An antibody Fv against ThiS from Porphyromonas

We start with an antibody Fv that sits on the thiamine biosynthesis protein ThiS from Porphyromonas, its third heavy-chain loop lying against the target's C-terminal stretch. None of these binders has been made or assayed, and every structure and outcome is computed.

The target sequence is: MEITLNRERIEIPENSSLETILKEHGWENGHVAVAINKTIIKRTAWAETIIRPGDDILIIGAVRGG

The starting design is: VH: QVQLLQSGAELVRPGASVTLSCKASGYDILFYNTHWVKQTPVRGLDWIGAFFPIIDHVASNQKVKGRAILTADKSSSTAYMELRSLTSEDSAVYYCTRGDFILGLDVWGTGTTVTVSS VL: DVLMTQTPLSLPVSLGGQASISCRSSQSLLNSNGNTYLEWYLQKPGQSPKLLIYKVSNRASGVPDRFSGSGSGTDFTLKISRVETEDLGVYYCFQGSSGTLTFGGGTKLEIK

Modelled complex:
Amino acid sequence: MEITLNRERIEIPENSSLETILKEHGWENGHVAVAINKTIIKRTAWAETIIRPGDDILIIGAVRGG
Amino acid sequence: QVQLLQSGAELVRPGASVTLSCKASGYDILFYNTHWVKQTPVRGLDWIGAFFPIIDHVASNQKVKGRAILTADKSSSTAYMELRSLTSEDSAVYYCTRGDFILGLDVWGTGTTVTVSS
Amino acid sequence: DVLMTQTPLSLPVSLGGQASISCRSSQSLLNSNGNTYLEWYLQKPGQSPKLLIYKVSNRASGVPDRFSGSGSGTDFTLKISRVETEDLGVYYCFQGSSGTLTFGGGTKLEIK
């Protein structure tokens, strides 16, 4: 299914969780905030949040690690 | 449609302060980081710092720490940089740029020329 | 601070030719999350900088496939095949991985 991640259209498996997407991009343990369709999703909800077709996901970082 | 429009050229005296503005259109500045970059012919591009509105956090280059104040106003969709205690070494073009966590600095402002002259 | 060293400073090239620009960092740009935040920017004369490449090798939207990035650790390369007049300007590498974020000194691409 197609979604948008930080303005790029990408294909992900059906029924992917937000946590899975963040893990695949190396952000599961990062100092980031995440919004879906301009709504902030708390870290405690990442695993239970299922991505829908056309979702606009925005990773917002304070620091890229270092 | 997405763009950053910067305030016009500034001519200022040494020791003064200047405030540069950066108006965002086509997106909500609350959901992005805004970076500031200095450009001179000799040094090219130098990163000054960034404001991270979601967590109300500023990261800045040590060389300007304490002199550069980075803020944003969501209601006017405008980011600001105040530079204090200006010297001739601060004469430069200053860009604001949108920080995308994945893509990097993906949208750049038009630039503001600051001239510090005695 | 991570020092970013670009070579050459000036790169004359024939139209239709190939250009290769080197960027070296004073320390590894490999982030603990496995990503390498090395970017390339082009500033055409009289314009603001524009993102070309992010995360070493990914082209930004609208960037032609004749631009390619490669490298790892401390050693990175931007290659431009079939150089066109629209490619002229100053190229900057940039590290977004650690500490104070830093640009390379720039490489001016110009026609012979």

Numbering runs sequentially along each chain, without an antibody numbering scheme. Binder residues are labelled heavy or light, and the others belong to the target.

Heavy Phe101 lies in the middle of the interface, among the target's Trp27, Val32, Ile59, Gly61, Val63 and Arg64. The first two heavy loops cover the surface around Ile60, while the light chain meets Trp27 and Arg64. Each design is compared with its parent, the best design so far.

We begin with asparagine in place of heavy Phe31 and methionine in place of light Tyr37. The phenylalanine rests on Ala35, Lys38, Ile40, Leu58 and Ile60, and the tyrosine on Trp27 and Arg64. The design ranks worse, and its placement on the target is uncertain. Lost nonpolar contact is a plausible cause, but either substitution could be responsible.

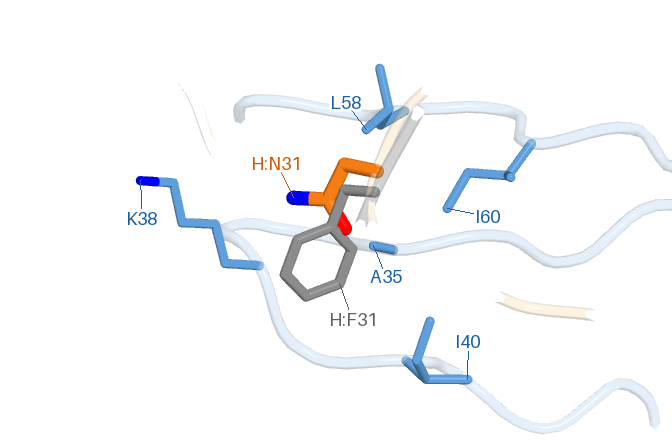
Asparagine in place of heavy Phe31, overlaid on the earlier pose near Ala35, Lys38, Ile40, Leu58 and Ile60, with the old side chain gray, the new one orange and target residues blue. These views use one predicted model apiece and draw its polar contacts as dashes; the text follows the consensus of the predictions, so the two can differ.

Next comes glutamate in place of heavy Asp100, which hydrogen-bonds to Asn6, forms a salt bridge with Arg7 and bonds to Arg64 through its backbone. Computed binding goes down. No reliable pose emerges, so we cannot tell why the same charge on a longer side chain fares worse here.

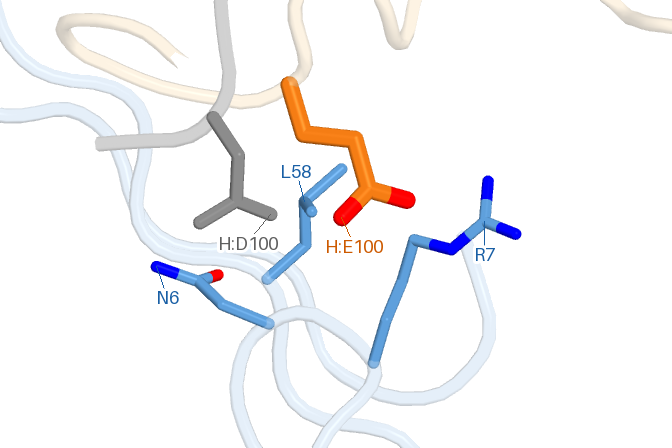
Glutamate in place of heavy Asp100, with Asn6, Arg7 and Leu58.

Now take glutamate in place of heavy Gly104, which only grazes Arg64. This is predicted to impair binding, and the pose is again unresolved. An acid near an arginine looks attractive, but the loop may need glycine's small size or backbone freedom.

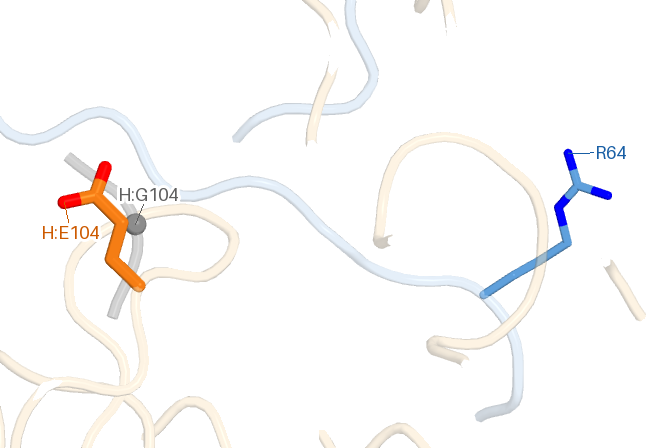
Glutamate in place of heavy Gly104, with Arg64.

Another design has isoleucine in place of heavy Phe31, on the patch around Ile60, and phenylalanine in place of heavy Leu103, which leans on Glu8. Predicted affinity falls, with no dependable picture of the complex. Both positions stay hydrophobic, so shape may matter, although we cannot say at which one.

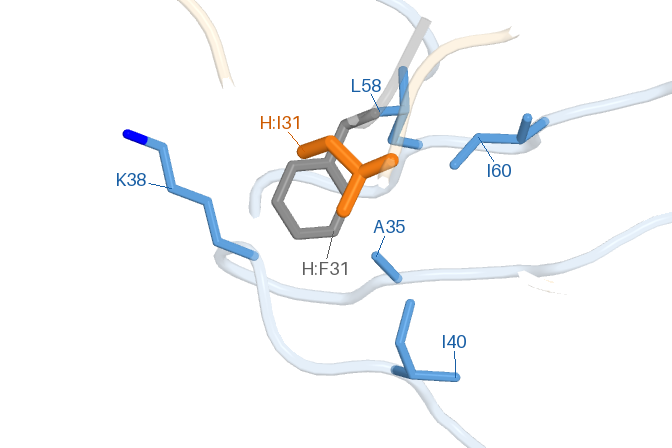
Isoleucine in place of heavy Phe31, with Ala35, Lys38, Ile40, Leu58 and Ile60.

We then try valine in place of the same heavy Phe31, with tyrosine in place of heavy Phe52, which lies against Gly61 and Ala62. The pair is predicted to be harmful, and the docking is uncertain. Valine may reach too little of the patch, or the added hydroxyl may fit poorly.

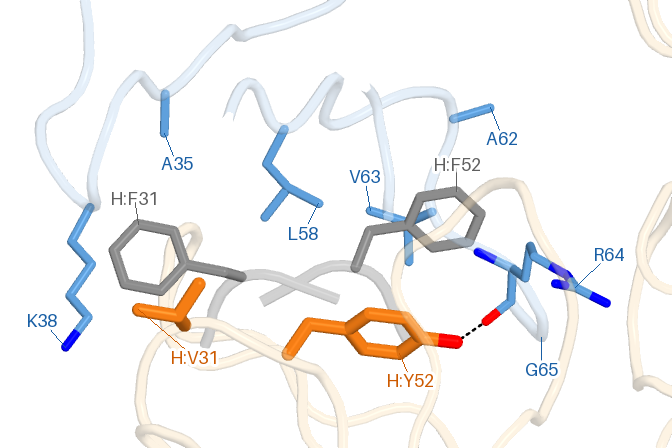
Valine in place of heavy Phe31 and tyrosine in place of heavy Phe52, with Ala35, Lys38, Leu58 and Ala62 through Gly65.

Heavy Asn33 hydrogen-bonds to the backbone of Gly61. With arginine in place of this asparagine, the design ranks worse. There is no trustworthy pose to inspect, but a long, charged side chain probably has trouble fitting so close to the target's main chain.

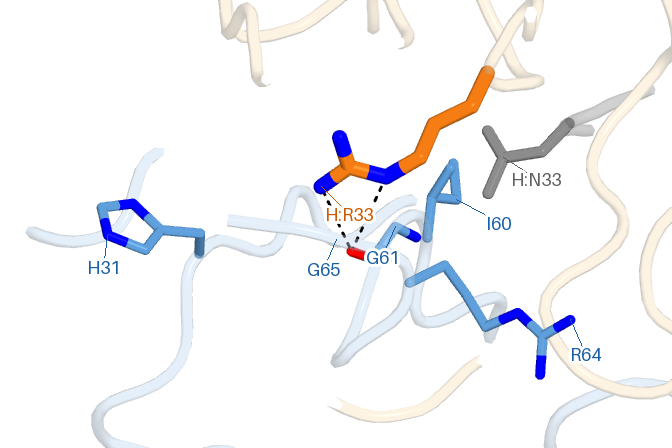
Arginine in place of heavy Asn33, with the target's His31, Ile60, Gly61, Arg64 and Gly65.

Consider aspartate in place of that heavy Asn33, together with glycine in place of heavy Leu103, the neighbor of Glu8. Computed binding goes down, and the placement is unclear. Aspartate lacks asparagine's side-chain hydrogen-bond donor, while glycine removes a side chain altogether. Either could be costly.

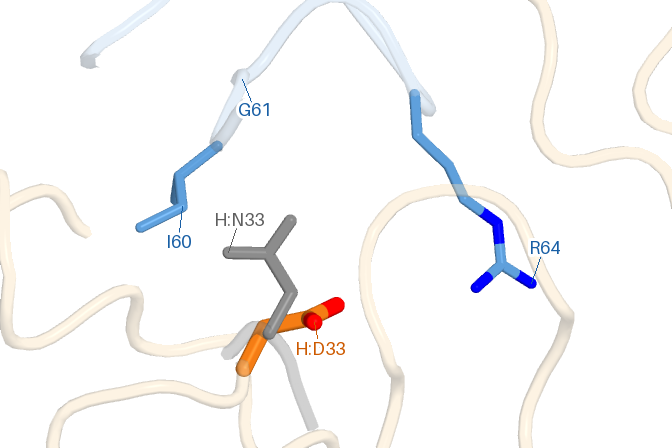
Aspartate in place of heavy Asn33, with Ile60, Gly61 and Arg64.

Still on the starting design, we have arginine in place of heavy Leu103, beside Glu8, and serine in place of light Gly96, which just brushes Arg64. The combination is predicted to improve binding and becomes the parent. Light Ser96 hydrogen-bonds to Arg64, and heavy Arg103 to the backbone of Asn6, despite sitting near the like charge of Arg7. Heavy Ala59 and light Leu101 now reach Val63, while light Asn31 loses its bond to the Arg64 backbone and light Tyr54 its bond to Glu8. The new contacts may outweigh the losses, but neither substitution can take the credit alone.

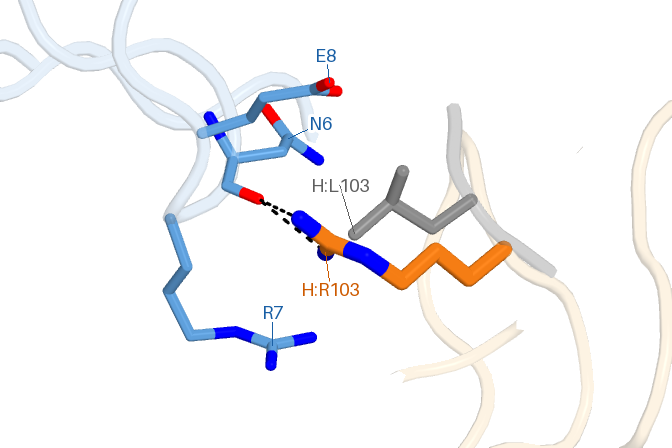
Arginine in place of heavy Leu103, with Asn6, Arg7 and Glu8.

On this parent comes glutamine in place of heavy Phe52, the ring against Gly61 and Ala62. Predicted affinity rises, and the glutamine is carried forward. It lies against Ile60, while heavy Ile55 gains contact with Gly61 and heavy Arg103 with Arg7. A slimmer, flexible side chain may let the loop settle closer.

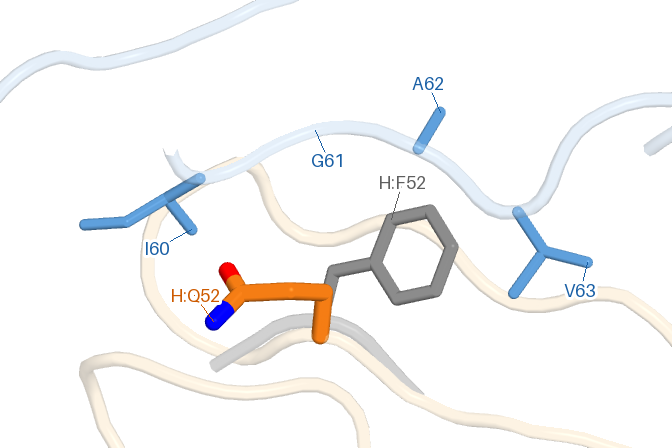
Glutamine in place of heavy Phe52, with Ile60, Gly61, Ala62 and Val63.

We return to the bond with the Gly61 backbone, using threonine in place of heavy Asn33. This is predicted to be helpful, and it joins the parent. Threonine keeps the hydrogen bond and also touches Ala62, as heavy Gln52 now does. Its hydroxyl and methyl probably suit a spot where exposed backbone adjoins a small nonpolar residue.

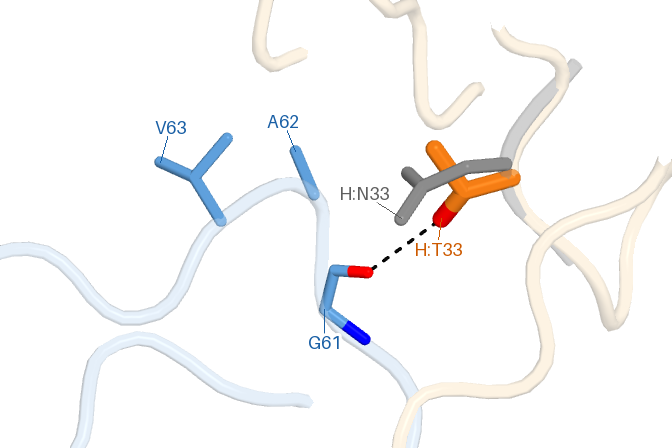
Threonine in place of heavy Asn33, with Gly61, Ala62 and Val63.

The next design puts threonine in place of heavy Ile102, which rests on Asn6, and histidine in place of light Asn31, now only marginally in contact with Arg64. It ranks worse. Yet the threonine stays against Asn6 and bonds to its backbone, and the histidine meets Trp27. These contacts do not explain the decline.

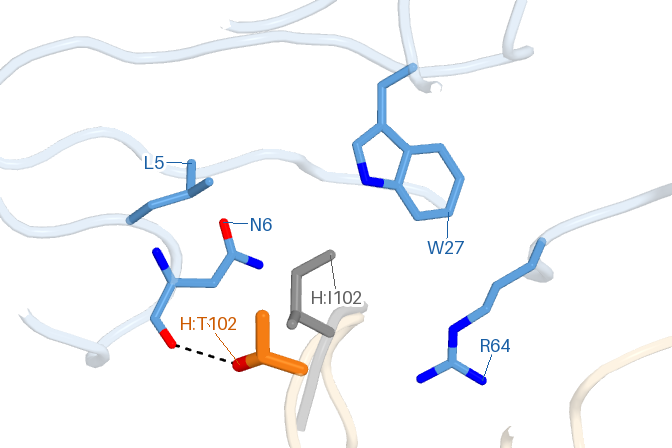
Threonine in place of heavy Ile102, with Leu5, Asn6, Trp27 and Arg64.

Here threonine in place of heavy Ile102, against Asn6, is paired with glutamate in place of heavy Asp100, the partner of Asn6 and Arg7. The pair is predicted to impair binding. Threonine still touches Asn6, but glutamate merely lies against Arg7. The missing hydrogen bond and salt bridge may account for the drop.

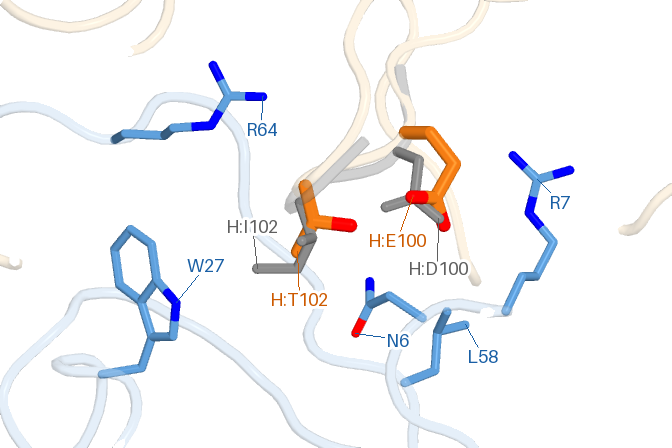
Glutamate in place of heavy Asp100 and threonine in place of heavy Ile102, with Asn6, Arg7, Trp27, Leu58 and Arg64.

What about glutamate in place of heavy Asp100 alone, at those same bonds to Asn6 and Arg7? This time it is predicted to be harmless, with no clear gain, so aspartate stays. Glutamate keeps both interactions, although heavy Thr33 loses touch with Ala62. The comparison points to threonine as the liability in the preceding pair. It also shows that a substitution that hurts one parent can be tolerated by another.

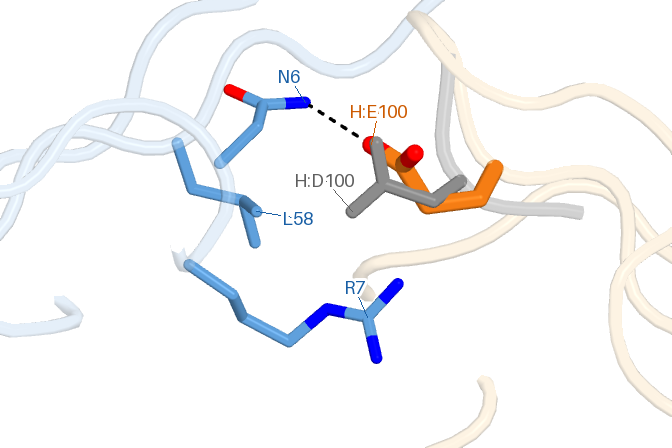
Glutamate in place of heavy Asp100, with Asn6, Arg7 and Leu58.

Now we have histidine in place of heavy Asp100, the acid bonded to Asn6 and Arg7, and tryptophan in place of heavy Arg103, whose charge sits near Arg7. Computed binding is about level, and the parent stands. Histidine bonds to the backbone of Ile59, and tryptophan covers Asn6 and Arg7. These contacts, and relief from charge repulsion, may offset the lost salt bridge.

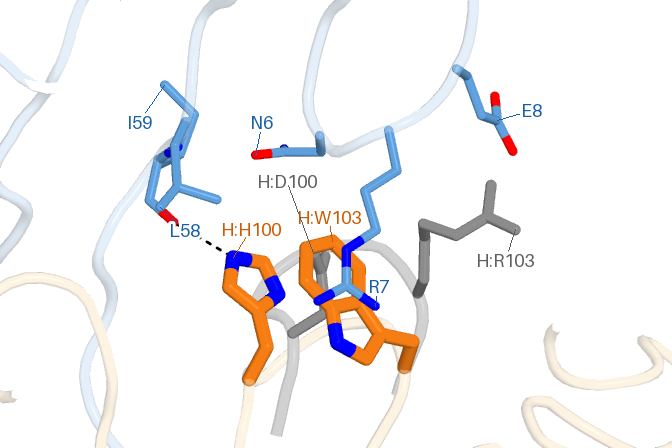
Histidine in place of heavy Asp100 and tryptophan in place of heavy Arg103, with Asn6, Arg7, Glu8, Leu58 and Ile59.

Heavy Gln52 touches Ile60 and Ala62. With asparagine in place of it, predicted affinity hardly moves, and glutamine is retained. The shorter amide keeps Ile60 but gives up Ala62, and heavy Ile55 trades Ala33 for Ile60. The loop seems able to accommodate either length.

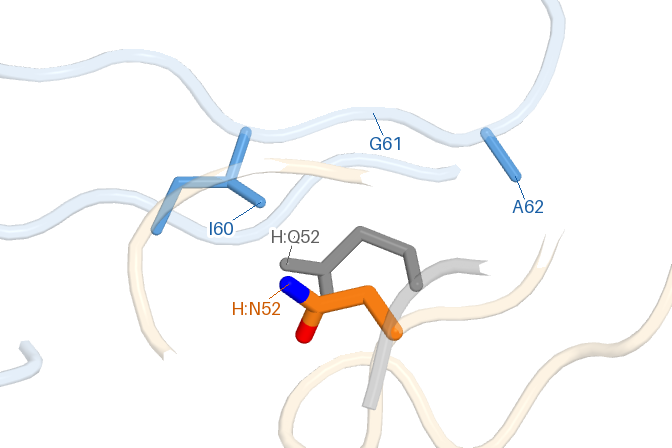
Asparagine in place of heavy Gln52, with Ile60, Gly61 and Ala62.

Another pairing is leucine in place of heavy Phe31, now against Ala35, Lys38, Leu58 and Ile60, with histidine in place of light Asn31, at the fringe of Arg64. Computed binding goes up, and both pass into the parent. Leucine holds only Lys38 and Ile60, but histidine lies against Trp27 and bonds to the Arg64 backbone. Heavy Ile55 also gains Val32, and heavy Phe101 gains Ile60. The histidine's bond, absent in its earlier appearance, may contribute, though neither substitution is tried alone.

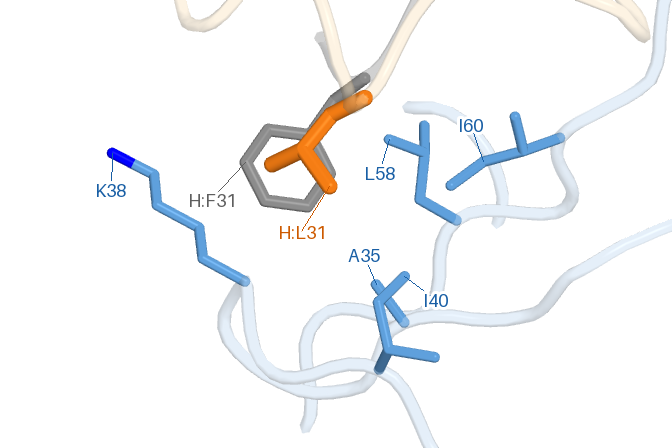
Leucine in place of heavy Phe31, with Ala35, Lys38, Ile40, Leu58 and Ile60.

We turn to leucine in place of heavy Phe101, which is surrounded by Trp27, Val32, Ile59, Ile60, Gly61, Val63 and Arg64. The substitution is predicted to be harmful. Leucine preserves the backbone bond to Arg64 but no longer packs against that residue or Val32, and light His31 loses Trp27. The larger, flat ring probably fills this hollow better.

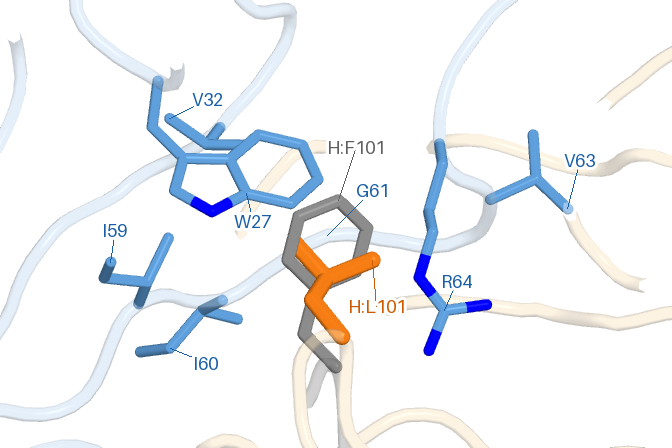
Leucine in place of heavy Phe101, with Trp27, Val32, Ile59, Ile60, Gly61, Val63 and Arg64.

Take threonine in place of heavy Ile102, against Asn6, with alanine in place of light Ser96, which bonds to Arg64 through both side chain and backbone. Predicted affinity falls. Threonine adds a bond to the Asn6 backbone, but alanine keeps only its backbone bond. Heavy Tyr32 also loses Leu58, and heavy Phe101 loses Ile60. The missing serine hydroxyl may matter, but every design with heavy Thr102 ranks worse, so the blame is uncertain.

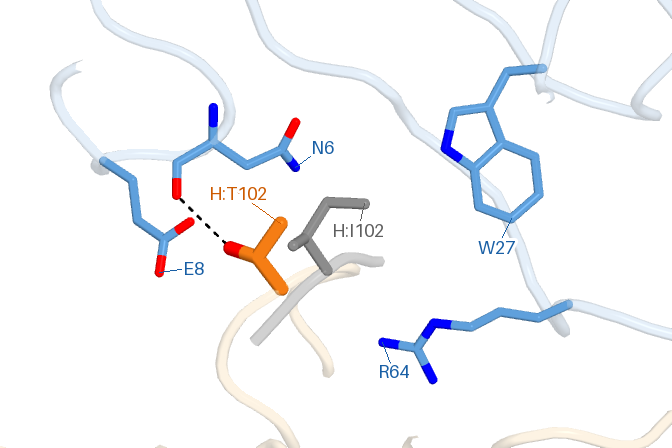
Threonine in place of heavy Ile102, with Asn6, Glu8, Trp27 and Arg64.

The best design overall carries heavy Leu31, Thr33, Gln52 and Arg103, with light His31 and Ser96. It ranks far better than the start, and its interface is predicted with confidence.

Its sequence is: VH: QVQLLQSGAELVRPGASVTLSCKASGYDILLYTTHWVKQTPVRGLDWIGAFQPIIDHVASNQKVKGRAILTADKSSSTAYMELRSLTSEDSAVYYCTRGDFIRGLDVWGTGTTVTVSS VL: DVLMTQTPLSLPVSLGGQASISCRSSQSLLHSNGNTYLEWYLQKPGQSPKLLIYKVSNRASGVPDRFSGSGSGTDFTLKISRVETEDLGVYYCFQSSSGTLTFGGGTKLEIK

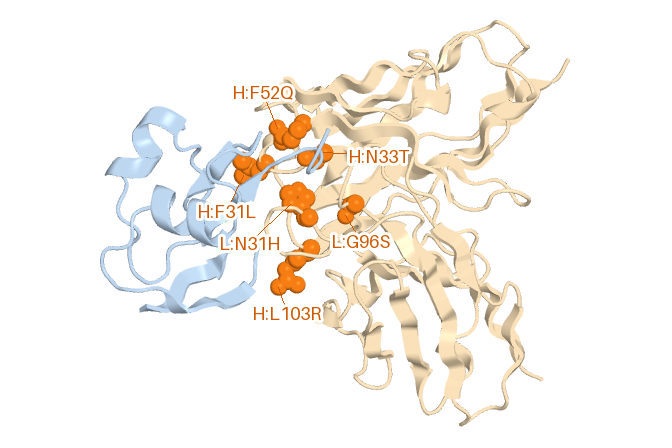
The whole final complex, with the target pale blue, the binder pale orange and the side chains that differ from the start as orange spheres.

So what does this target want? The predictions favor phenylalanine at heavy 101, filling the hollow between Trp27 and the stretch from Ile59 to Arg64. Along Ile60, Gly61 and Ala62, they favor threonine at heavy 33 for a backbone hydrogen bond, and an amide of either length at heavy 52. Around Arg64, the favored design offers serine at light 96 and histidine at light 31, while heavy Leu31 covers Lys38 and Ile60, though each of these arrives with a second substitution. Near Asn6 and Arg7, an acid at heavy 100 works beside heavy Arg103, and a histidine and tryptophan pair does about as well.

The predictions argue against leucine at heavy 101, arginine at heavy 33, glutamate at heavy 104 and threonine in place of heavy Ile102, even when it adds a hydrogen bond. Asparagine, isoleucine and valine at heavy 31 also call for caution, although they appear only in pairs and only on the starting design.